# A nanobody against the sheet of ribosomal protein bS6

A tryptophan offers its broad indole ring from one strand of bS6, a small ribosomal subunit protein, here from Lactobacillus acetotolerans. It shares a β-sheet with a tyrosine, a methionine, a glutamate and several aliphatic side chains, and this is the surface our nanobody (VHH) faces.

Target sequence: MATTKYEITYIIKPDVDEESKKAIVDKYDKVIADNDGTMVESKDWGKRHFAYEIDKYREGVYHIMTFTADNVKAVNEFDRLSKIDNAVLRSMTVKLDK

Starting nanobody: QVQLQESGGGLVQPGGSLRLSCTASESFSNFLLVGWYRQISGKERELVARINFVFDLPDYSDSVKGRFTITRDNTKNTVYLQMNSLKRGDTAVYYCNAIYMDGGKQKNIWGQGTQVTVSS

Computed backbone of the complex, before any changes:
Amino acid sequence: MATTKYEITYIIKPDVDEESKKAIVDKYDKVIADNDGTMVESKDWGKRHFAYEIDKYREGVYHIMTFTADNVKAVNEFDRLSKIDNAVLRSMTVKLDK
Amino acid sequence: QVQLQESGGGLVQPGGSLRLSCTASESFSNFLLVGWYRQISGKERELVARINFVFDLPDYSDSVKGRFTITRDNTKNTVYLQMNSLKRGDTAVYYCNAIYMDGGKQKNIWGQGTQVTVSS
Repeated sequence: MATTKYEITYIIKPDVDEESKKAIVDKYDKVIADNDGTMVESKDWGKRHFAYEIDKYREGVYHIMTFTADNVKAVNEFDRLSKIDNAVLRSMTVKLDK
Repeated sequence: QVQLQESGGGLVQPGGSLRLSCTASESFSNFLLVGWYRQISGKERELVARINFVFDLPDYSDSVKGRFTITRDNTKNTVYLQMNSLKRGDTAVYYCNAIYMDGGKQKNIWGQGTQVTVSS
């Protein structure tokens, strides 16, 4: 089985309080771990301003997860959950070289 | 087929500066990530600096923060790495890497590398 390195960048709404932000980050860290992912790094990139408006927001809190997996289960489950999560503005998944 | 052309490597004294360039053979319009990795002799290739083109988000390794700056010029299809305050430990082959979308598929490409040598 081939191990693949993935990177998921997601943006949390800026008006989510610090306690709720931590819960969101912990939730998605757990989603990766529970779905055959091995976390390499889960890093807060802080609040940043957008060049343009996203859903009436001009800024958001960026979080980046880097993990390895032998299958797409973690990527797929993150995608499913993040799309129905009202606190997540956008996300992007990139497959990196090993 | 997208190709990456690197330039700007060379020999420099400690404390000196170099500017690396990476020019793509096509527009950046479908690019996701462009950046620089380096391979120090006897070690694995490591991230130096990169830009997420979708979020316009630069990222730097801890060893280069405050000394290196990554920028882009979309009109020239070029990403630059300004390397200041160079140290002997920065001696490595520096590679440009790009991840872009082509026909709905993600592609990952590398330049051939350019040598940076920091020595007195």

Every complex here is a model, and every outcome a prediction drawn from it rather than a measurement. Numbering runs sequentially along each chain, with no antibody scheme. Substitutions are always in the binder, and each mutant is built on and compared with the incumbent, the best design so far.

## The hydrophobic patch around target M92

The first mutant combines L33->Y and F55->Y. Binder L33, in CDR1, rests on target V94, while F55, in CDR2, covers target T9, I11, Y62 and M92. Predicted affinity decreases, and the starting design stays. The model finds no reliable pose, so there are no contacts to explain the loss.

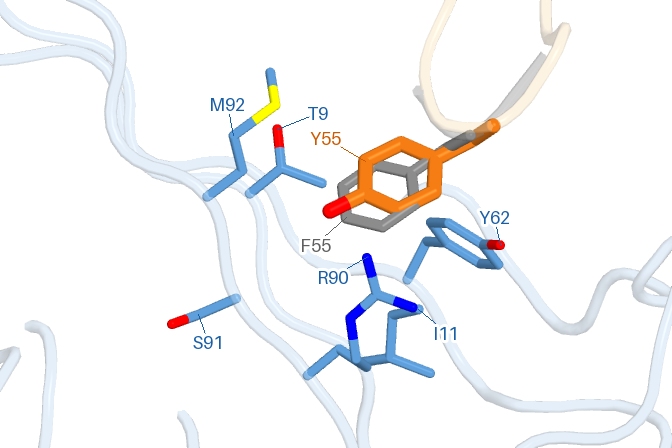
F55->Y laid onto the earlier pose near target T9, I11, Y62 and M92, with the old side chain gray, the new one orange and target residues blue. Dashes in these pictures mark polar contacts in a single prediction; a bond that most other predictions lack is treated as absent in the text.

Next, F55->Y at the same patch is paired with M101->E, at a CDR3 position with no lasting target contact. Predicted binding is essentially unchanged, and neither is kept. Y55 covers the same residues as the phenylalanine, suggesting room for a hydroxyl, and E101 stays off the target. Binder Q106 trades its packing on target K95 for a hydrogen bond to the backbone of T93.

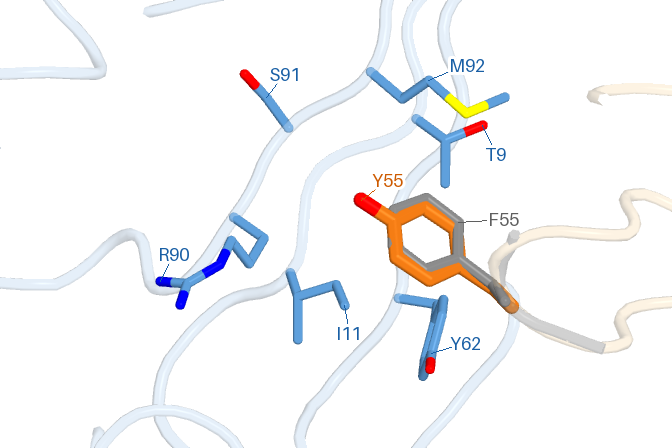
F55->Y beside target T9, I11, Y62 and M92.

## The rim at target W45 and D97

P58->L, K105->E and N108->T come together. Binder P58 grazes target W45, K105 makes no steady contact, and N108 brushes target K95, L96 and D97. Predicted affinity increases greatly, and this mutant becomes the incumbent. T108 now packs on D97, but L58 and E105 engage the target no more than their predecessors. So small a contact change hardly explains the gain. Loop shape or overall charge may contribute, and no single substitution can be credited.

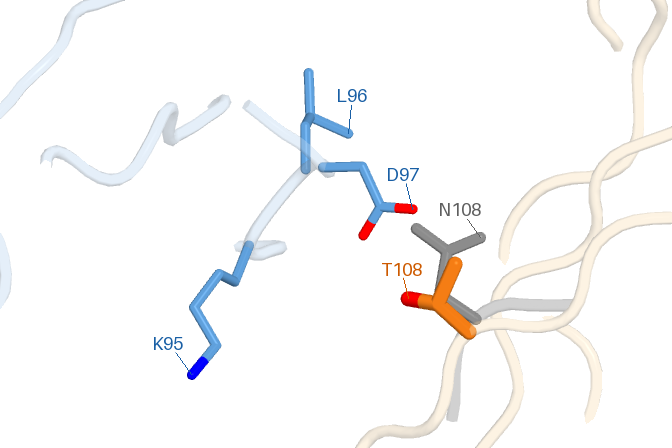
N108->T next to target K95, L96 and D97.

The following mutant carries L33->G, L58->F and D59->R. Binder L33 lies on target V94, L58 skims W45, and D59 packs against that tryptophan. It scores far below the incumbent, even though R59 keeps W45, forms salt bridges with target E7 and E41, and hydrogen-bonds to T66. F58 still only skims W45, G33 loses V94, and the binder's Q106 and T108 lose their packing on target K95 and D97. The new charge pairs may not repay the lost packing.

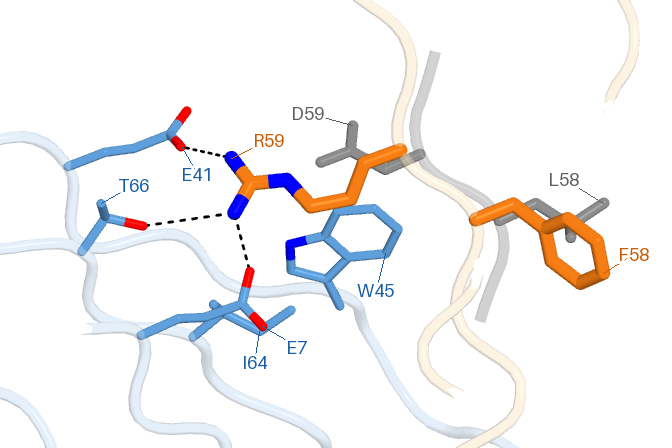
D59->R and L58->F with target E7, E41, W45 and T66.

Now take V54->S, D59->N and I99->V. Binder V54 sits on target M92, D59 on W45, and I99 lightly touches K95 and L96. Predicted binding is much weaker, so all are dropped. S54 and N59 keep the old partners and V99 packs on target V94, leaving no obvious culprit. Serine may simply be a poorer neighbor than valine for a greasy methionine.

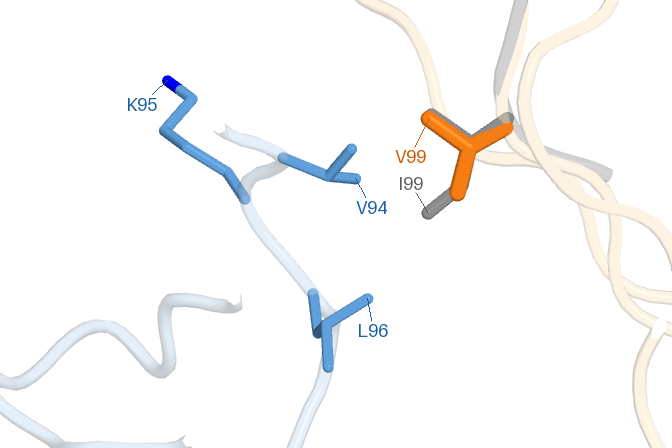
I99->V near target V94, K95 and L96.

## Target E7 and the neighboring strands

In L32->T, R50->L and L57->F, the outgoing binder residues have distinct roles: L32 grazes target V94, R50 forms a salt bridge with E7, and L57 lies against R48 and Y62. The calculation strongly disfavors the combination, and no dependable pose emerges. Leucine cannot replace arginine's charge, so the loss of E7's partner is a plausible cause, though the other changes may share the blame.

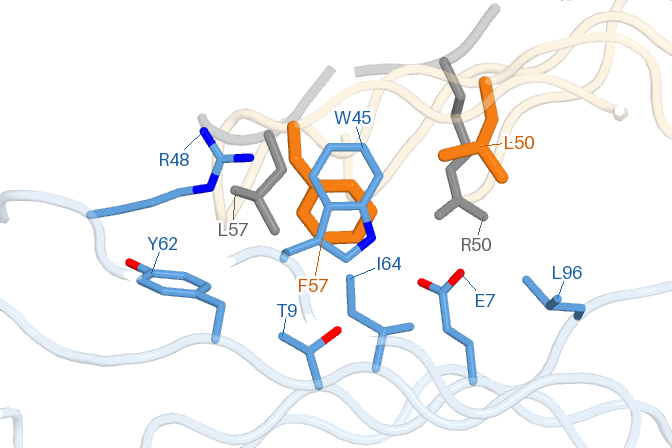
L57->F and R50->L near target E7, W45, R48 and Y62.

L33->Y and F55->Y are tried on the present incumbent, where L33 still meets target V94 and F55 the patch around M92. Predicted affinity holds about level, and the incumbent stays. Y33 hydrogen-bonds to target E7 and packs on E7, V94 and L96, while Y55 keeps the old contacts. Binder T108 loses its packing on target D97, which might offset the gain.

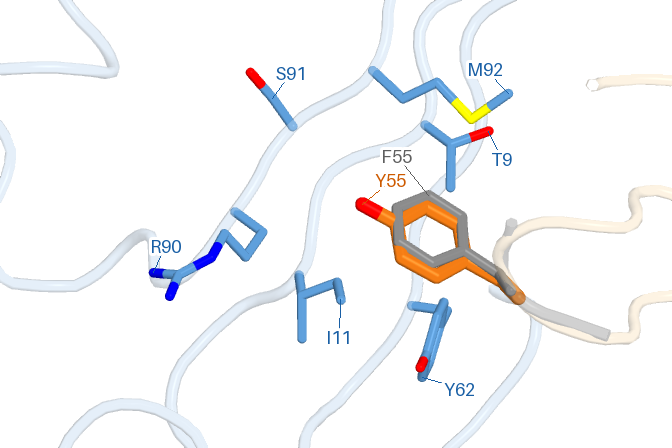
F55->Y against target T9, I11, Y62 and M92.

Another mutant brings L33->P, L57->P and T108->R, replacing side chains that pack on target V94, on R48 and Y62, and on D97, respectively. Predicted affinity is far lower, and the model cannot place the binder with confidence. Proline restricts the backbone and removes an amide hydrogen, so it could distort CDR1 or CDR2, but the arginine's effect cannot be separated out.

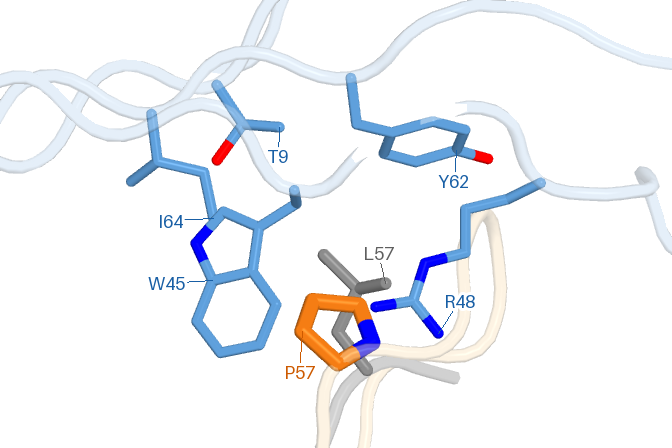
L57->P near target W45, R48 and Y62.

## Across the sheet to the C-terminal strand

With F55->W, D59->Y and T108->S, the changes span the site: binder F55 on the M92 patch, D59 on target W45 and T108 on D97. The mutant scores below the incumbent. W55 keeps the patch and adds target S91, Y59 packs on W45, and S108 hydrogen-bonds to D97. These reasonable contacts do not account for the decline, though the larger rings may fit less comfortably.

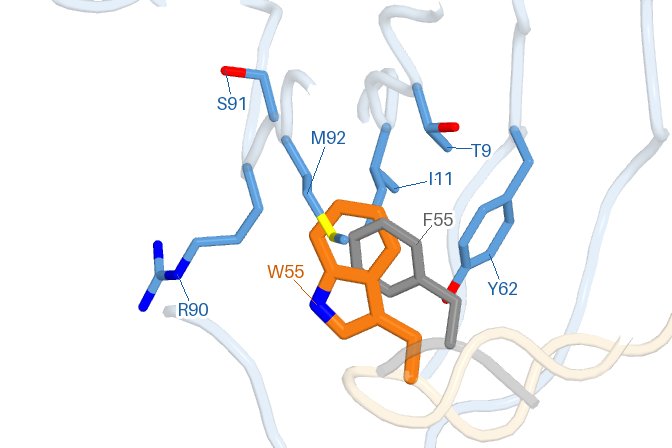
F55->W with target T9, I11, Y62, S91 and M92.

Then come V34->M, M101->E and T108->N. Binder V34 and M101 have no steady target contact, and T108 packs on target D97. Predicted binding is stronger, and all three are carried forward. M34 and E101 remain off the target, and the restored N108 only brushes K95, L96 and D97. Binder Q106 again swaps packing on K95 for a hydrogen bond to the T93 backbone, as in the earlier M101->E mutant. That swap brought no gain before, so the cause is uncertain and may be indirect.

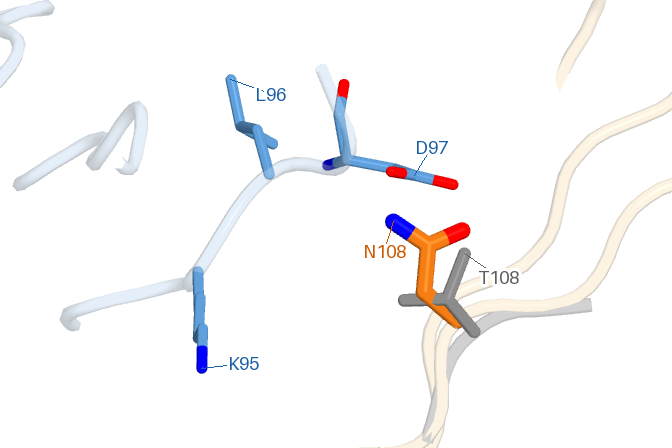
T108->N beside target K95, L96 and D97.

## CDR2 along target Y62 and M92

Consider L57->N, L58->M and I99->M. In this incumbent, binder L57 packs on target W45, R48 and Y62, L58 grazes W45, and I99 covers V94 and L96. Predicted affinity decreases sharply. N57 hydrogen-bonds to Y62 and packs on it but gives up W45 and R48, while M58 just reaches R48 and M99 keeps its partners. Losing leucine's nonpolar contact with the indole and the arginine's stem is a likely contributor.

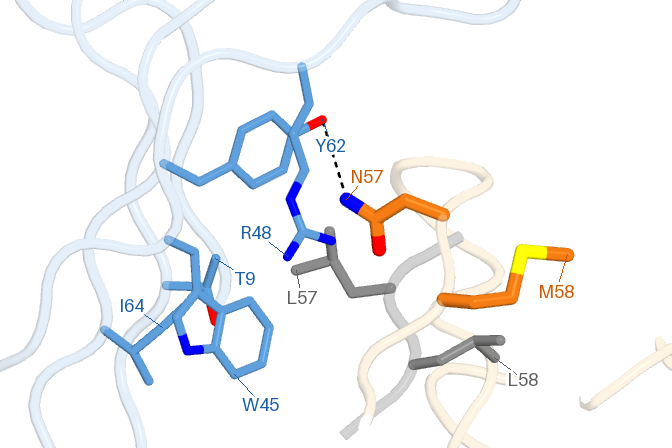
L57->N and L58->M near target W45, R48 and Y62.

V54->K and D59->A alter the residues lying on target M92 and W45, and D59 also sits close to the like charge of target E7. The calculation disfavors this pair. K54 and A59 keep those packing partners and the charge clash disappears, while on target V94 the binder's L32 and Q106 gain contact and I99 loses it. A lysine charge beside methionine may cost more than the relief is worth.

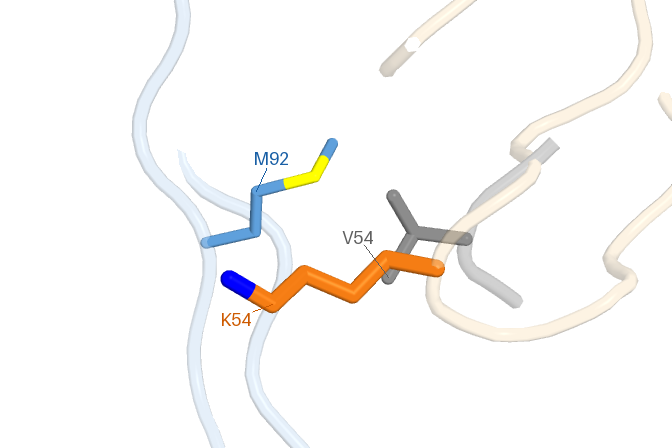
V54->K at target M92.

F55->Q and N108->G replace the ring covering target T9, I11, Y62, R90 and M92 and the amide brushing K95, L96 and D97. Predicted binding is far weaker, with no credible pose. Since N108 contributes little contact, the missing aromatic ring is the likelier cause, although glycine could also loosen CDR3.

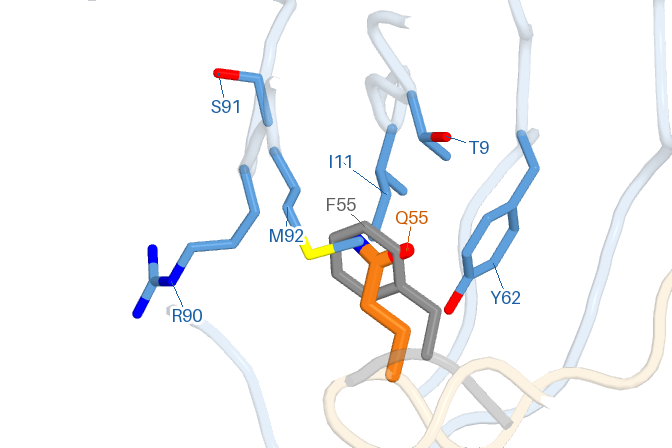
F55->Q near target T9, I11, Y62, R90 and M92.

## Target V94 and its surroundings

L33->Y and F55->Y return, now in the background containing M34, E101 and N108. Binder L33 touches target V94, and F55 covers the M92 patch, including R90. Predicted affinity is higher, and both tyrosines enter the incumbent. Y33 hydrogen-bonds to target E7 and packs on E7, V94 and L96, a mixed surface well suited to a ring with a polar tip. Y55 holds the patch except for R90, and binder L32 and N52 settle onto target V94 and M92, respectively. The pair's differing outcomes suggest that its value depends on the surrounding sequence.

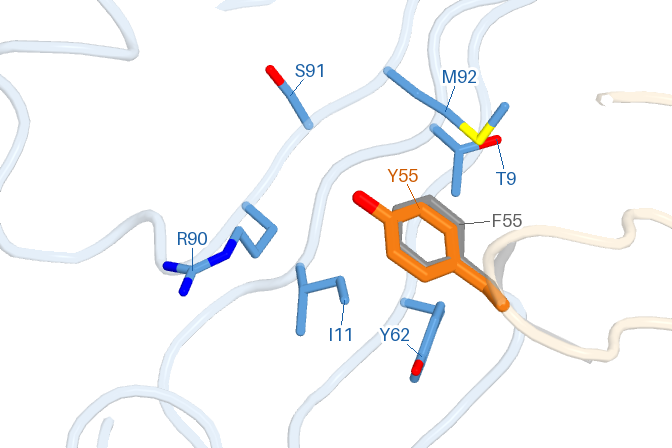
F55->Y among target T9, I11, Y62, R90 and M92.

Y55->F and D102->E change the ring on target T9, I11, Y62 and M92 and a CDR3 residue with no stable contact. The mutant scores about even with the incumbent and is not adopted. F55 adds target R90 and S91, while E102 stays clear. The hydroxyl at 55 therefore seems dispensable, which points to Y33 as the more useful tyrosine.

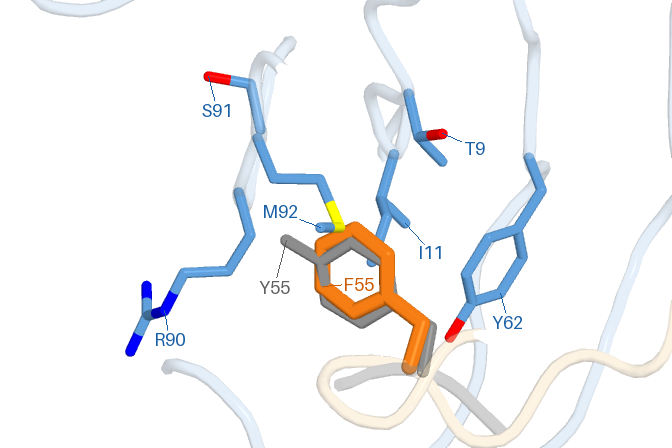
Y55->F with target T9, I11, Y62, R90, S91 and M92.

R50->I and I99->F replace the binder's salt-bridge partner for target E7 and its packing on V94 and L96. Predicted affinity falls steeply, and the model settles on no trustworthy pose. As with R50->L, an aliphatic side chain cannot pair with E7, though phenylalanine might also crowd the C-terminal strand.

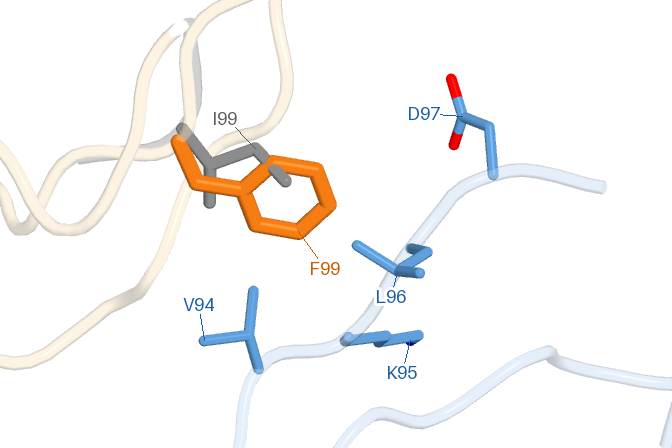
I99->F laid onto the earlier pose near target V94, K95, L96 and D97.

## What the target wants

The best design overall carries L33->Y, V34->M, P58->L, F55->Y, M101->E and K105->E. It scores far above the start, with a confidently modeled interface.

Final nanobody: QVQLQESGGGLVQPGGSLRLSCTASESFSNFLYMGWYRQISGKERELVARINFVYDLLDYSDSVKGRFTITRDNTKNTVYLQMNSLKRGDTAVYYCNAIYEDGGEQKNIWGQGTQVTVSS

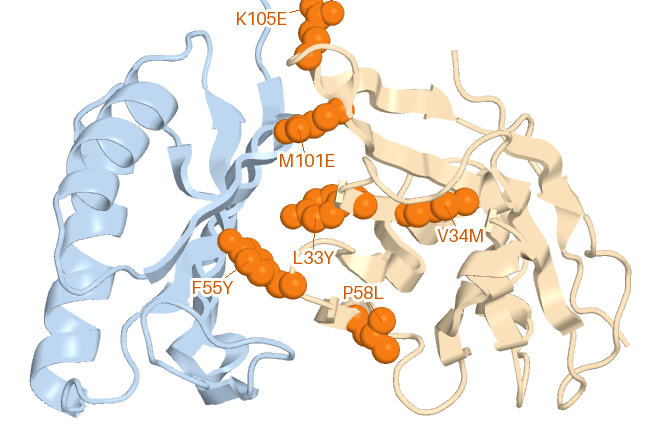
The final complex, with the target pale blue, the binder pale orange and side chains that differ from the start as orange spheres.

The predictions favor phenylalanine or tyrosine at binder position 55 over target T9, I11, Y62 and M92, and arginine at 50 to pair with target E7. In the right background, tyrosine at 33 links E7 to V94 and L96. Moderate aliphatic side chains suit the rest of the sheet: binder V54 on target M92, L57 on R48 and Y62, and I99 on V94 and L96. At the margins, binder D59 rests on target W45, Q106 hydrogen-bonds to the backbone of T93 and K95, and N108 and W110 hydrogen-bond to D97. Binder M34, L58, E101 and E105 arrive with predicted gains despite little or no contact.

The calculation disfavors mutants that remove R50 or the ring at 55, put polar residues at 54 or 57, or place glycine or proline at 33. Every mutant altering D59, L57 or I99 also scores lower. Because substitutions always came in groups, these are cautions rather than isolated effects, but new polar contacts repeatedly fail to raise predicted affinity when nonpolar packing is given up alongside them.